Designing a nanobody against a YgiT-type zinc finger protein

The target is a YgiT-type zinc finger protein from an Acidobacteriota bacterium: MNKKCPICDGRLIDEKISKTFKRYGKEFTYQNIKAEVCQSCGDKFLDGPTITNIEREIREKVFEKAA

The starting binder is a nanobody of 126 residues: DVQLVESGGGLVQAGGSLRVSCAASGRTFSIHAMGWFRQAPGKEREFVAAIKWITGNTYYADSVKGRFTISRDSAKNTVYLQMNSLKPEDTAVYYCAAYLSDDDDGVYYYNYEPYWGQGTQVTVSS

In silico complex, binder last:
């Protein structure tokens, strides 16, 4: 069964995307992020494990280097 | 946070028309999309229509295409659903939804949940 976009009810397909995260006043660009991408409206829904790891890495880059 | 208030529901005869509205307040500048869902008694909530806020692009369920029109007034942070050629099967509670994008790029977490209104009843009699 094909998954449906929660915004526009369009078809979701697994793709890899790039995203720039704006956190703690800085920008962090990641590539090859697993996502489901709506073929109708273009919105993107990130894979849970991947986004969890990215958010942790960003926090580490910002706060462990602040000293 | 966003607060959503629907209005304009009511009773209408089959073949008639009705316009429902949803006004947003609060953190409205982050709105990426708004839409309408409906739920009839004993049924699951179903998608009706959506509009992307910046572009104005619209999307419709097959069951309402050609009969319903979604539109927006950006100055009032309000989305409208014009419902024409109404049928008894359109009877439902109509819920407004708002989708906010933190990075303003239409990228959401897998478990994202929109903000919901409390709903407005639309009843179409034979």
């Amino acid at each position: 069964m094909n998954k449906k976009c929660p915004i526009c009810d369009g078809r979701l397909i697994d793709e890899k995307i790039s995203k720039t995260f704006k956190r703690y006043g800085k920008e962090f660009t990641y590539q090859n992020i697993k996502a489901e991408v709506c073929q109708s409206c273009g919105d993107k829904f990130l894979d849970g494990p991947t986004i969890t790891n990215i958010e942790r890495e960003i926090r580490e880059k910002v706060f462990e280097k602040a000293a | 946070d966003v607060q959503l208030v629907e209005s304009g529901g009511g009773l209408v005869q089959a073949g008639g028309s009705l316009r429902v509205s949803c006004a947003a307040s609060g953190r409205t500048f982050s709105i990426h999309a708004m839409g309408w869902f409906r739920q009839a008694p004993g049924k699951e909530r179903e998608f009706v229509a959506a509009i992307k806020w910046i572009t104005g692009n619209t999307y419709y369920a097959d069951s309402v295409k050609g009969r319903f029109t979604i539109s927006r007034d950006s100055a009032k942070n309000t989305v409208y659903l014009q419902m024409n050629s109404l049928k008894p099967e359109d009877t439902a509670v109509y819920y407004c939804a708002a989708y906010l994008s933190d990075d303003d790029d239409g990228v959401y977490y897998y478990n994202y949940e929109p903000y919901w209104g409390q709903g407005t009843q639309v009843t179409v009699s034979s």

Residues are numbered sequentially along each chain, not by an antibody scheme. The site on the target includes loop residues P6 to D9, S40 and C41, the stretch from D43 to D47, a strand bearing I17, K19, F21 and R23, and helical G48, I51 and E55. The binder's CDR3 loop pairs backbone to backbone with target K44 and L46, while CDR1 and CDR2 reach target D43. All structures and outcomes here are computed predictions, untested by experiment. Each round modifies the baseline, the best design so far.

Round 1 tries Y99W in CDR3, where tyrosine rests on target P6 and I7 and hydrogen-bonds to the P6 backbone. With Y99W, predicted affinity rises, and the variant becomes the baseline. Tryptophan gives up the hydrogen bond but touches both residues, suggesting that covering this nonpolar patch matters more.

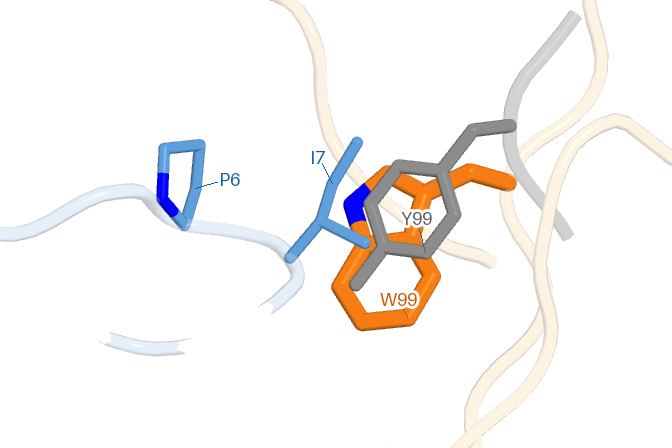
Y99W beside target P6 and I7, with the old side chain gray, the new one orange and target residues blue. The close-ups each come from a single predicted structure, whose polar contacts are dashed; the description keeps to bonds found in a majority of the models.

Round 2 tries Y59I in CDR2, where tyrosine lies against target C8, S40 and C41. Swapping in isoleucine is predicted to leave a much weaker binder. No reliable pose emerges, so the idea that this loop needs a broad ring against it remains a guess.

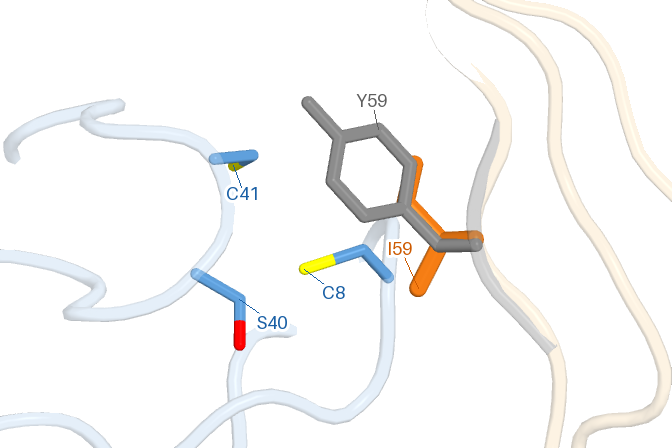
Y59I laid onto the earlier pose, near target C8, S40 and C41.

Round 3 combines A33L, A50S, Y108F and Y109G. Both alanines, in CDR1 and CDR2, graze target I7. In CDR3, Y108 sits on target D43 and F45, while Y109 touches target I51 and hydrogen-bonds to R23. The modelled association seems to deteriorate. Binder L33 and F108 now meet target I7 and S50 stays peripheral, but G109 hardly reaches the target. Losing that side chain is a plausible cost, though it is not isolated.

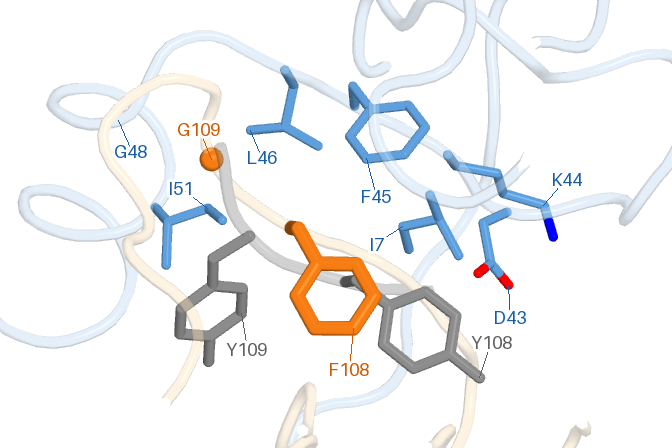
Y108F and Y109G with target I7, F45, L46 and I51.

Round 4 combines H32R, W99M, G106D and V107W. In CDR1, H32 hydrogen-bonds to target D43. In CDR3, W99 covers target P6 and I7, G106 pairs with the target K44 backbone, and V107 touches target I17, K19, K44 and L46. With these replacements, predicted binding appears diminished. Binder M99 keeps its patch, but R32 and D106 disengage, and W107 takes over the backbone bond in a shifted pose. The altered pairing may contribute.

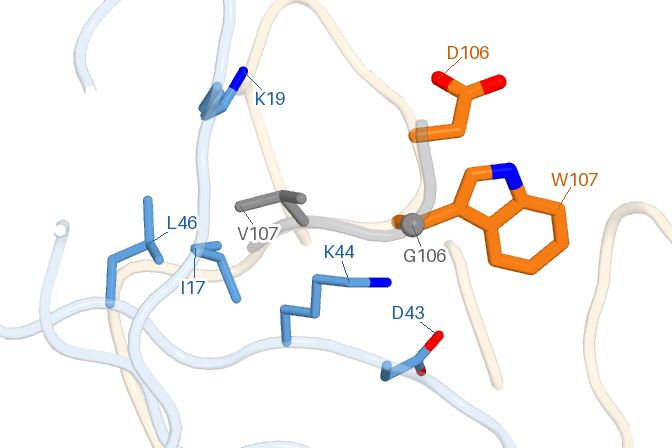
V107W and G106D with target I17, K19, K44 and L46.

Round 5 tries V107E alone, replacing the valine among target I17, K19, K44 and L46. With V107E, computed affinity falls sharply. Glutamate forms a salt bridge and a backbone bond with target K44, but the pose moves and binder G106 and Y108 lose their own bonds to that backbone. The new ion pair probably cannot repay the disrupted pairing.

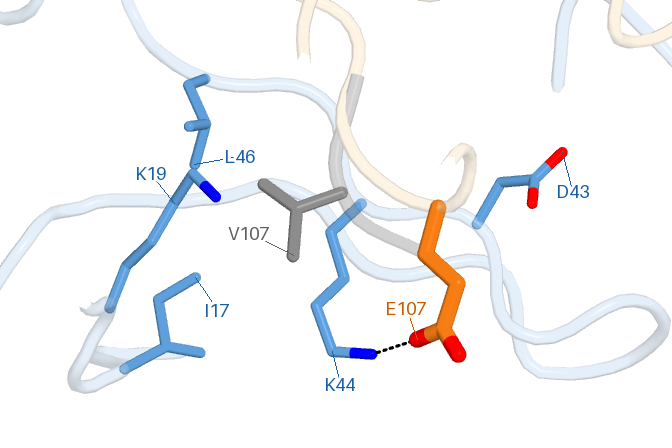
V107E with target I17, K19, K44 and L46.

Round 6 combines W99F, Y108F, Y110F and P114V, all in CDR3. Binder W99 covers target P6 and I7, Y108 meets target D43 and F45, Y110 meets target D47 and G48, and P114 has no lasting contact. Swapping these in is expected to give a stronger binder, and all four enter the baseline. The phenylalanines preserve the old contacts, F108 adds target I7, and binder Y112 reaches target F45, while V114 stays out of contact. Less polar rings may suit this surface, but no single replacement can take the credit.

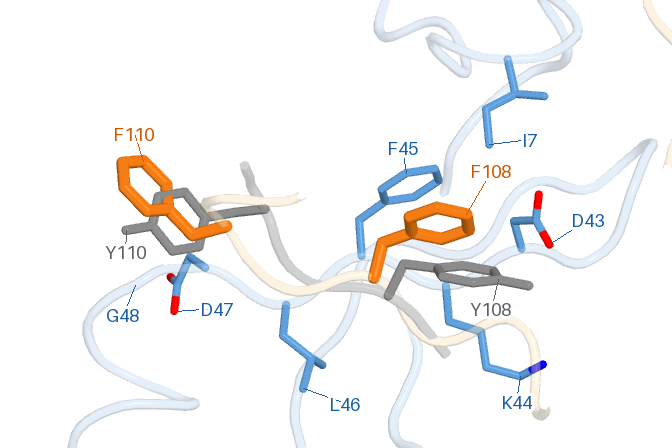
Y108F and Y110F with target I7, F45, D47 and G48.

Round 7 combines H32D, G106R, V107Y and F108Y. Binder H32 bonds to target D43, G106 and V107 meet target K44, and F108 lies on target I7, D43 and F45. The modelled association seems to deteriorate badly. The CDR3 contacts largely survive, but binder D32 sits beside the likewise negative target D43, and binder K52 loses its bond to target C41. Repulsion is a likely contributor.

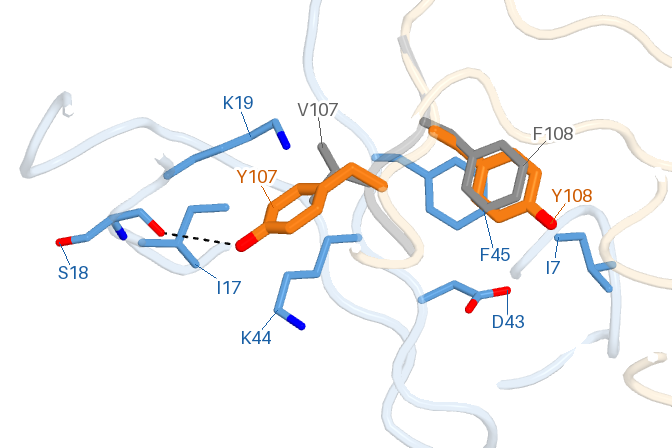
F108Y and V107Y with target I7, I17, K19 and F45.

Round 8 tries F99L, replacing the ring on target P6 and I7. With leucine present, predicted binding appears greatly diminished. Leucine touches the same pair, though target I7 loses binder F108 and gains binder A33. A ring may fill this space better, but the contacts scarcely explain so large a drop.

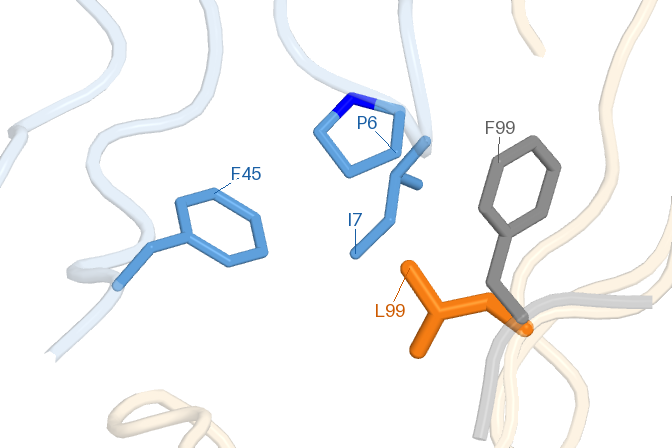
F99L near target P6, I7 and F45, with the old binder laid onto the new pose.

Round 9 tries K52N in CDR2. Lysine forms a salt bridge with target D43 and both touches and hydrogen-bonds to target C41. With K52N, predicted affinity falls steeply. Asparagine only brushes target D43, the pose shifts, and binder H32 loses its hold there too. Lysine's reach and charge probably anchor this side of the interface.

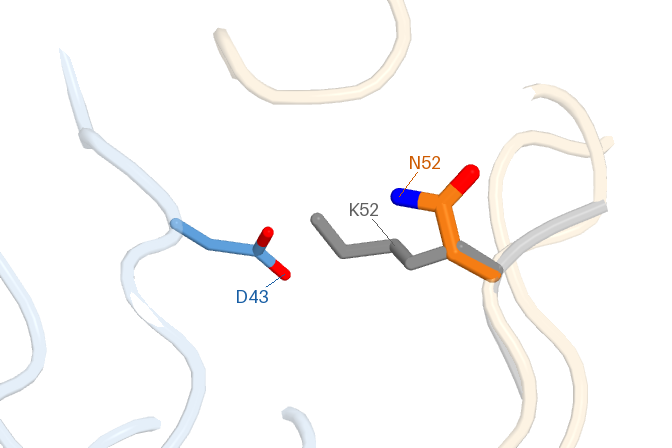
K52N near target D43, with the old binder laid onto the new pose.

Round 10 combines K52R, F99R, V107Q and F108H. Binder K52 holds target C41 and D43, both phenylalanines touch target I7, and V107 meets target K19, K44 and L46. Swapping these in is predicted to leave a far weaker binder. The complex has no dependable pose. Polar groups on the nonpolar patch could be costly, as could disturbing the lysine anchor.

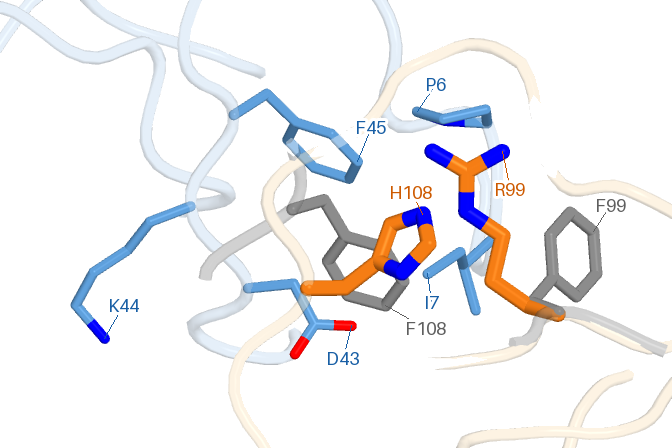
F108H and F99R laid onto the earlier pose, near target P6, I7 and F45.

Round 11 combines D104P, V107I, F110R and Y112F in CDR3. Binder D104 has no stable partner, V107 touches target K19, K44 and L46, F110 lies on target D47 and G48, and Y112 meets target F45. The computed association seems to deteriorate. Binder P104 and I107 change little, and F112 adds target P6. Binder R110 gains a salt bridge to target E36 but leaves G48 and approaches the positive target K3, perhaps a poor trade. Binder Y109 also loses its bond to target R23.

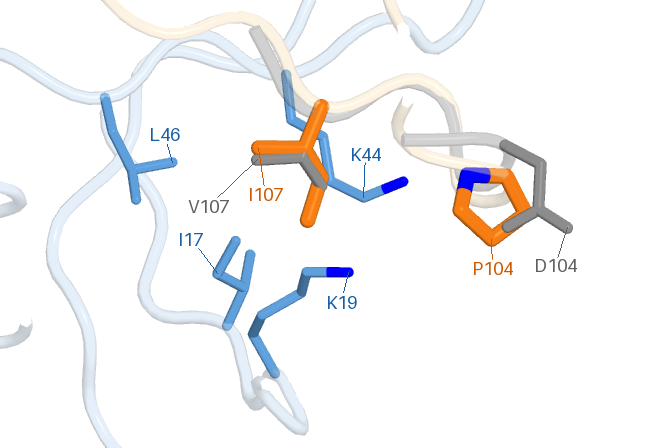
V107I and D104P with target K19, K44 and L46.

Round 12 combines F99Y, S101D, F108Y and F110Y. The three rings cover target P6, I7 and much of D43 to G48, while S101 in CDR3 makes no lasting contact. In their presence, predicted binding appears strongly diminished. The tyrosines keep the rings' contacts, Y99 bonds to the target P6 backbone, and D101 stays unpaired. Burying hydroxyls or adding charge might be costly, but the contacts give no clear explanation.

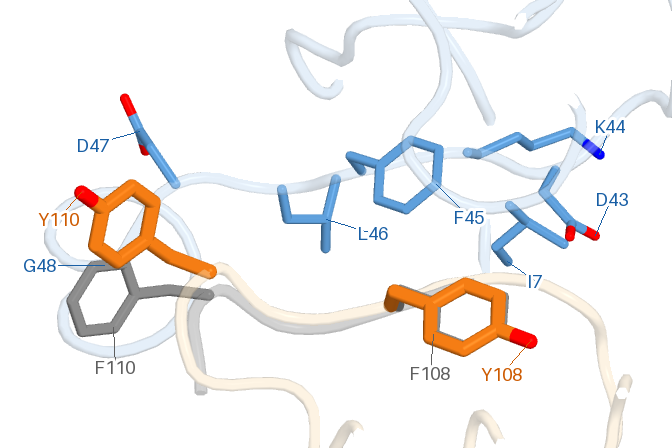
F108Y and F110Y with target I7, F45, D47 and G48.

Round 13 combines K52F, Y59W, Y109I and Y112V. Binder K52 holds target C41 and D43, Y59 touches target C8 and C41, Y109 meets target F21, R23, L46 and I51, and Y112 touches target F45. With this set, modelled affinity falls a long way. All four still touch the target, but F52 cannot make lysine's polar bonds and I109 retains only target I51. Either loss could matter.

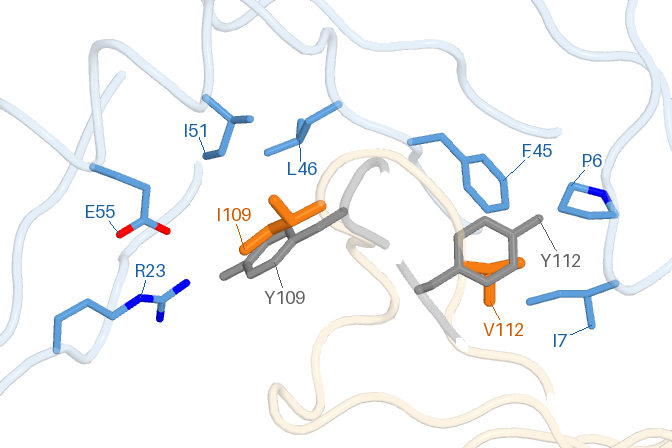
Y109I and Y112V with target R23, F45, L46 and I51.

Round 14 tries Y109R. Tyrosine lies against target F21, L46 and I51 and hydrogen-bonds to target R23. Swapping in arginine is expected to leave a weaker binder. Of those contacts only I51 remains, suggesting that tyrosine's broad ring and polar tip are useful together.

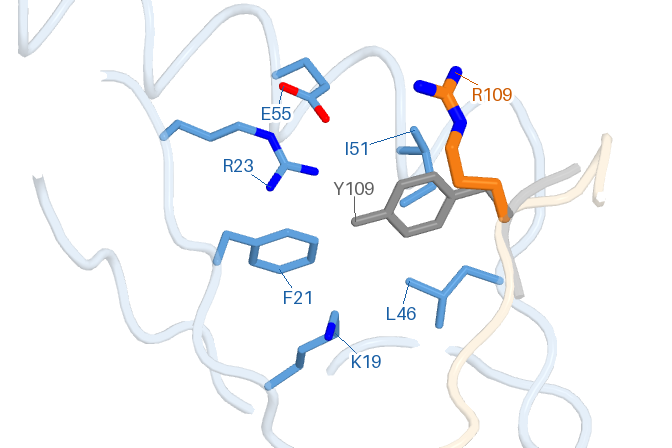
Y109R with target F21, R23, L46 and I51.

Round 15 combines K52R, F99Y, F108Y and F110Y, changing the lysine at target C41 and D43 and the rings over target P6, I7, F45 and G48. The predicted association seems to deteriorate severely. There is no trustworthy pose to inspect. The same tyrosines feature in the large loss of round 12, so arginine cannot be singled out.

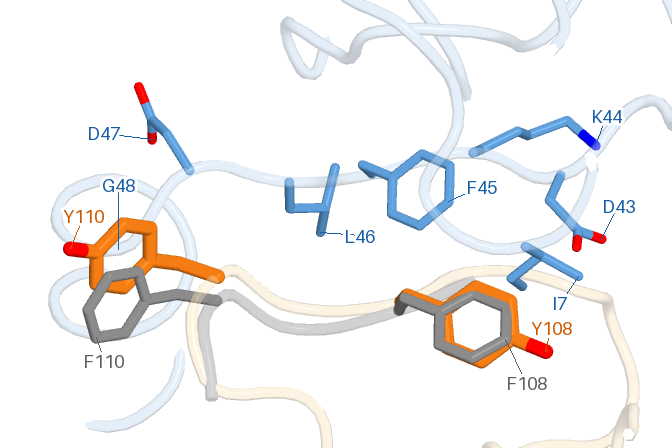
F108Y and F110Y with target I7 and D43 through G48.

Round 16 tries A33L alone, where alanine just grazes target I7. In the presence of A33L, computed binding appears diminished. Leucine makes fuller contact with that residue, but binder H32, Y59 and F99 lose packing against target D43, C8 and P6, respectively. The added bulk may displace its neighbours.

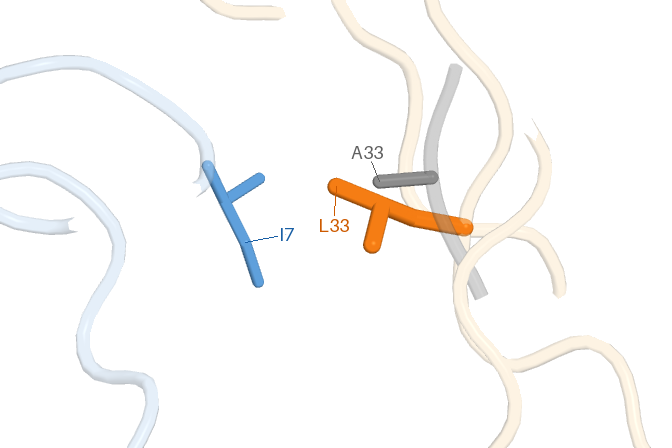
A33L beside target I7.

Round 17 tries V107D, replacing the valine against target K19, K44 and L46. With V107D, predicted affinity stays about where it was, and the baseline keeps valine. Aspartate bridges to target K19 and still touches the other two, perhaps offsetting the lost backbone bond of binder G106. Unlike the longer glutamate, it leaves the pose in place, so negative charge alone seems not to explain round 5.

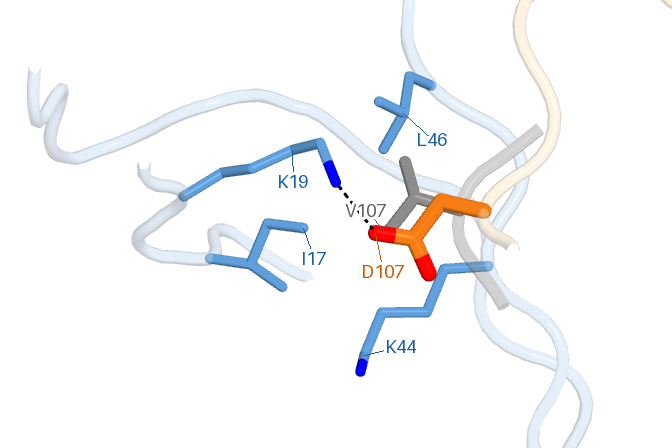
V107D with target K19, K44 and L46.

Round 18 combines K52L, F99H, F108Y and F110Y. Binder K52 holds target C41 and D43, F99 covers target P6 and I7, and F108 and F110 pair with the target L46 backbone. Swapping these in is predicted to leave a weaker binder. Binder L52 makes only glancing contact and H99 keeps just target I7. The pose slides, taking Y108 to target I17 and K19 and Y110 to target R23 and I51. Losing the anchor may permit this, though the contacts do not explain why the drop is milder than with K52N.

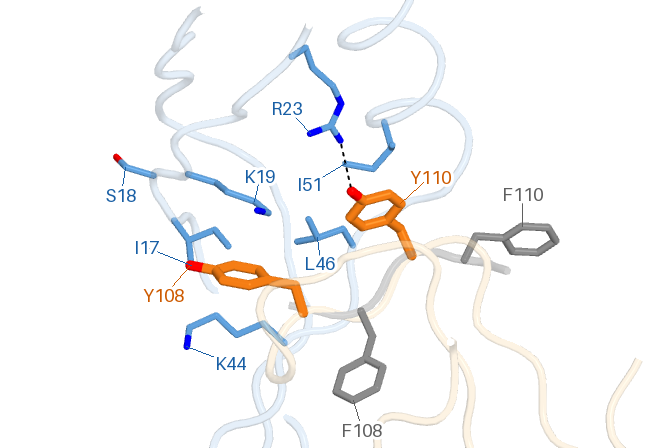
F108Y and F110Y with target I17, K19, R23 and I51.

Round 19 tries V107T, again at the valine touching target K19, K44 and L46. With threonine, the modelled association seems to hold, and the baseline is unchanged. Threonine keeps target K19 and L46, probably because its branched shape resembles valine's.

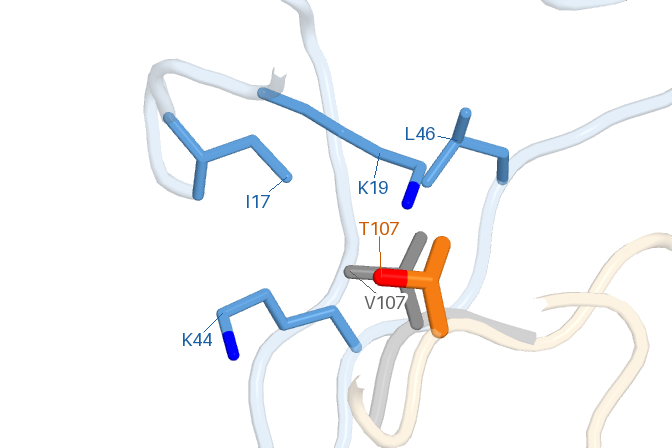
V107T with target K19, K44 and L46.

The best design overall comes from round 6 and differs from the start by Y99F, Y108F, Y110F and P114V. It is predicted to bind far better than the starting nanobody, with moderate confidence in the modelled interface.

Its sequence is: DVQLVESGGGLVQAGGSLRVSCAASGRTFSIHAMGWFRQAPGKEREFVAAIKWITGNTYYADSVKGRFTISRDSAKNTVYLQMNSLKPEDTAVYYCAAFLSDDDDGVFYFNYEVYWGQGTQVTVSS

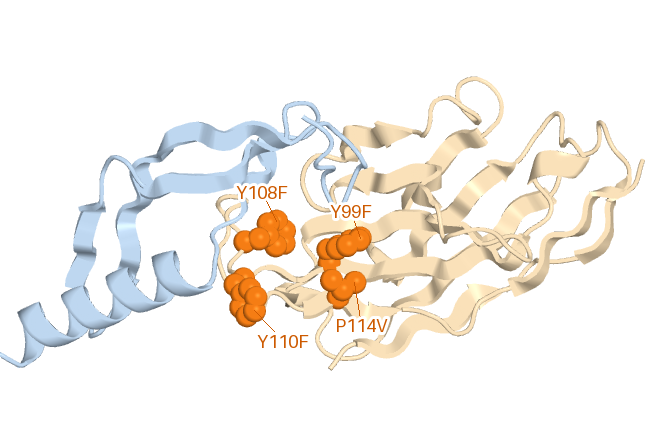
The final complex, with the target pale blue, the binder pale orange and side chains that differ from the start as orange spheres.

The predictions favor a binder whose CDR3 pairs with the target K44 and L46 backbone through positions 106, 108 and 110. They favor an aromatic ring at binder 99 over target P6 and I7, and phenylalanines at 99, 108 and 110 do best as a set, tested together with V114. Tyrosine suits binder 109, between target F21, R23, L46 and I51, and binder 59, against target C8 and C41. Around target D43, the preferred partners are binder K52 and H32, with a small alanine at 33. Binder 107 is more tolerant, accepting valine, threonine or aspartate.

The predictions argue against leucine at binder 33 or 99, asparagine at 52, isoleucine at 59, glutamate at 107 and arginine at 109. Less directly, they discourage placing a negative charge beside target D43. A new contact or salt bridge is not expected to help if it unsettles the backbone pairing or the neighbouring packing.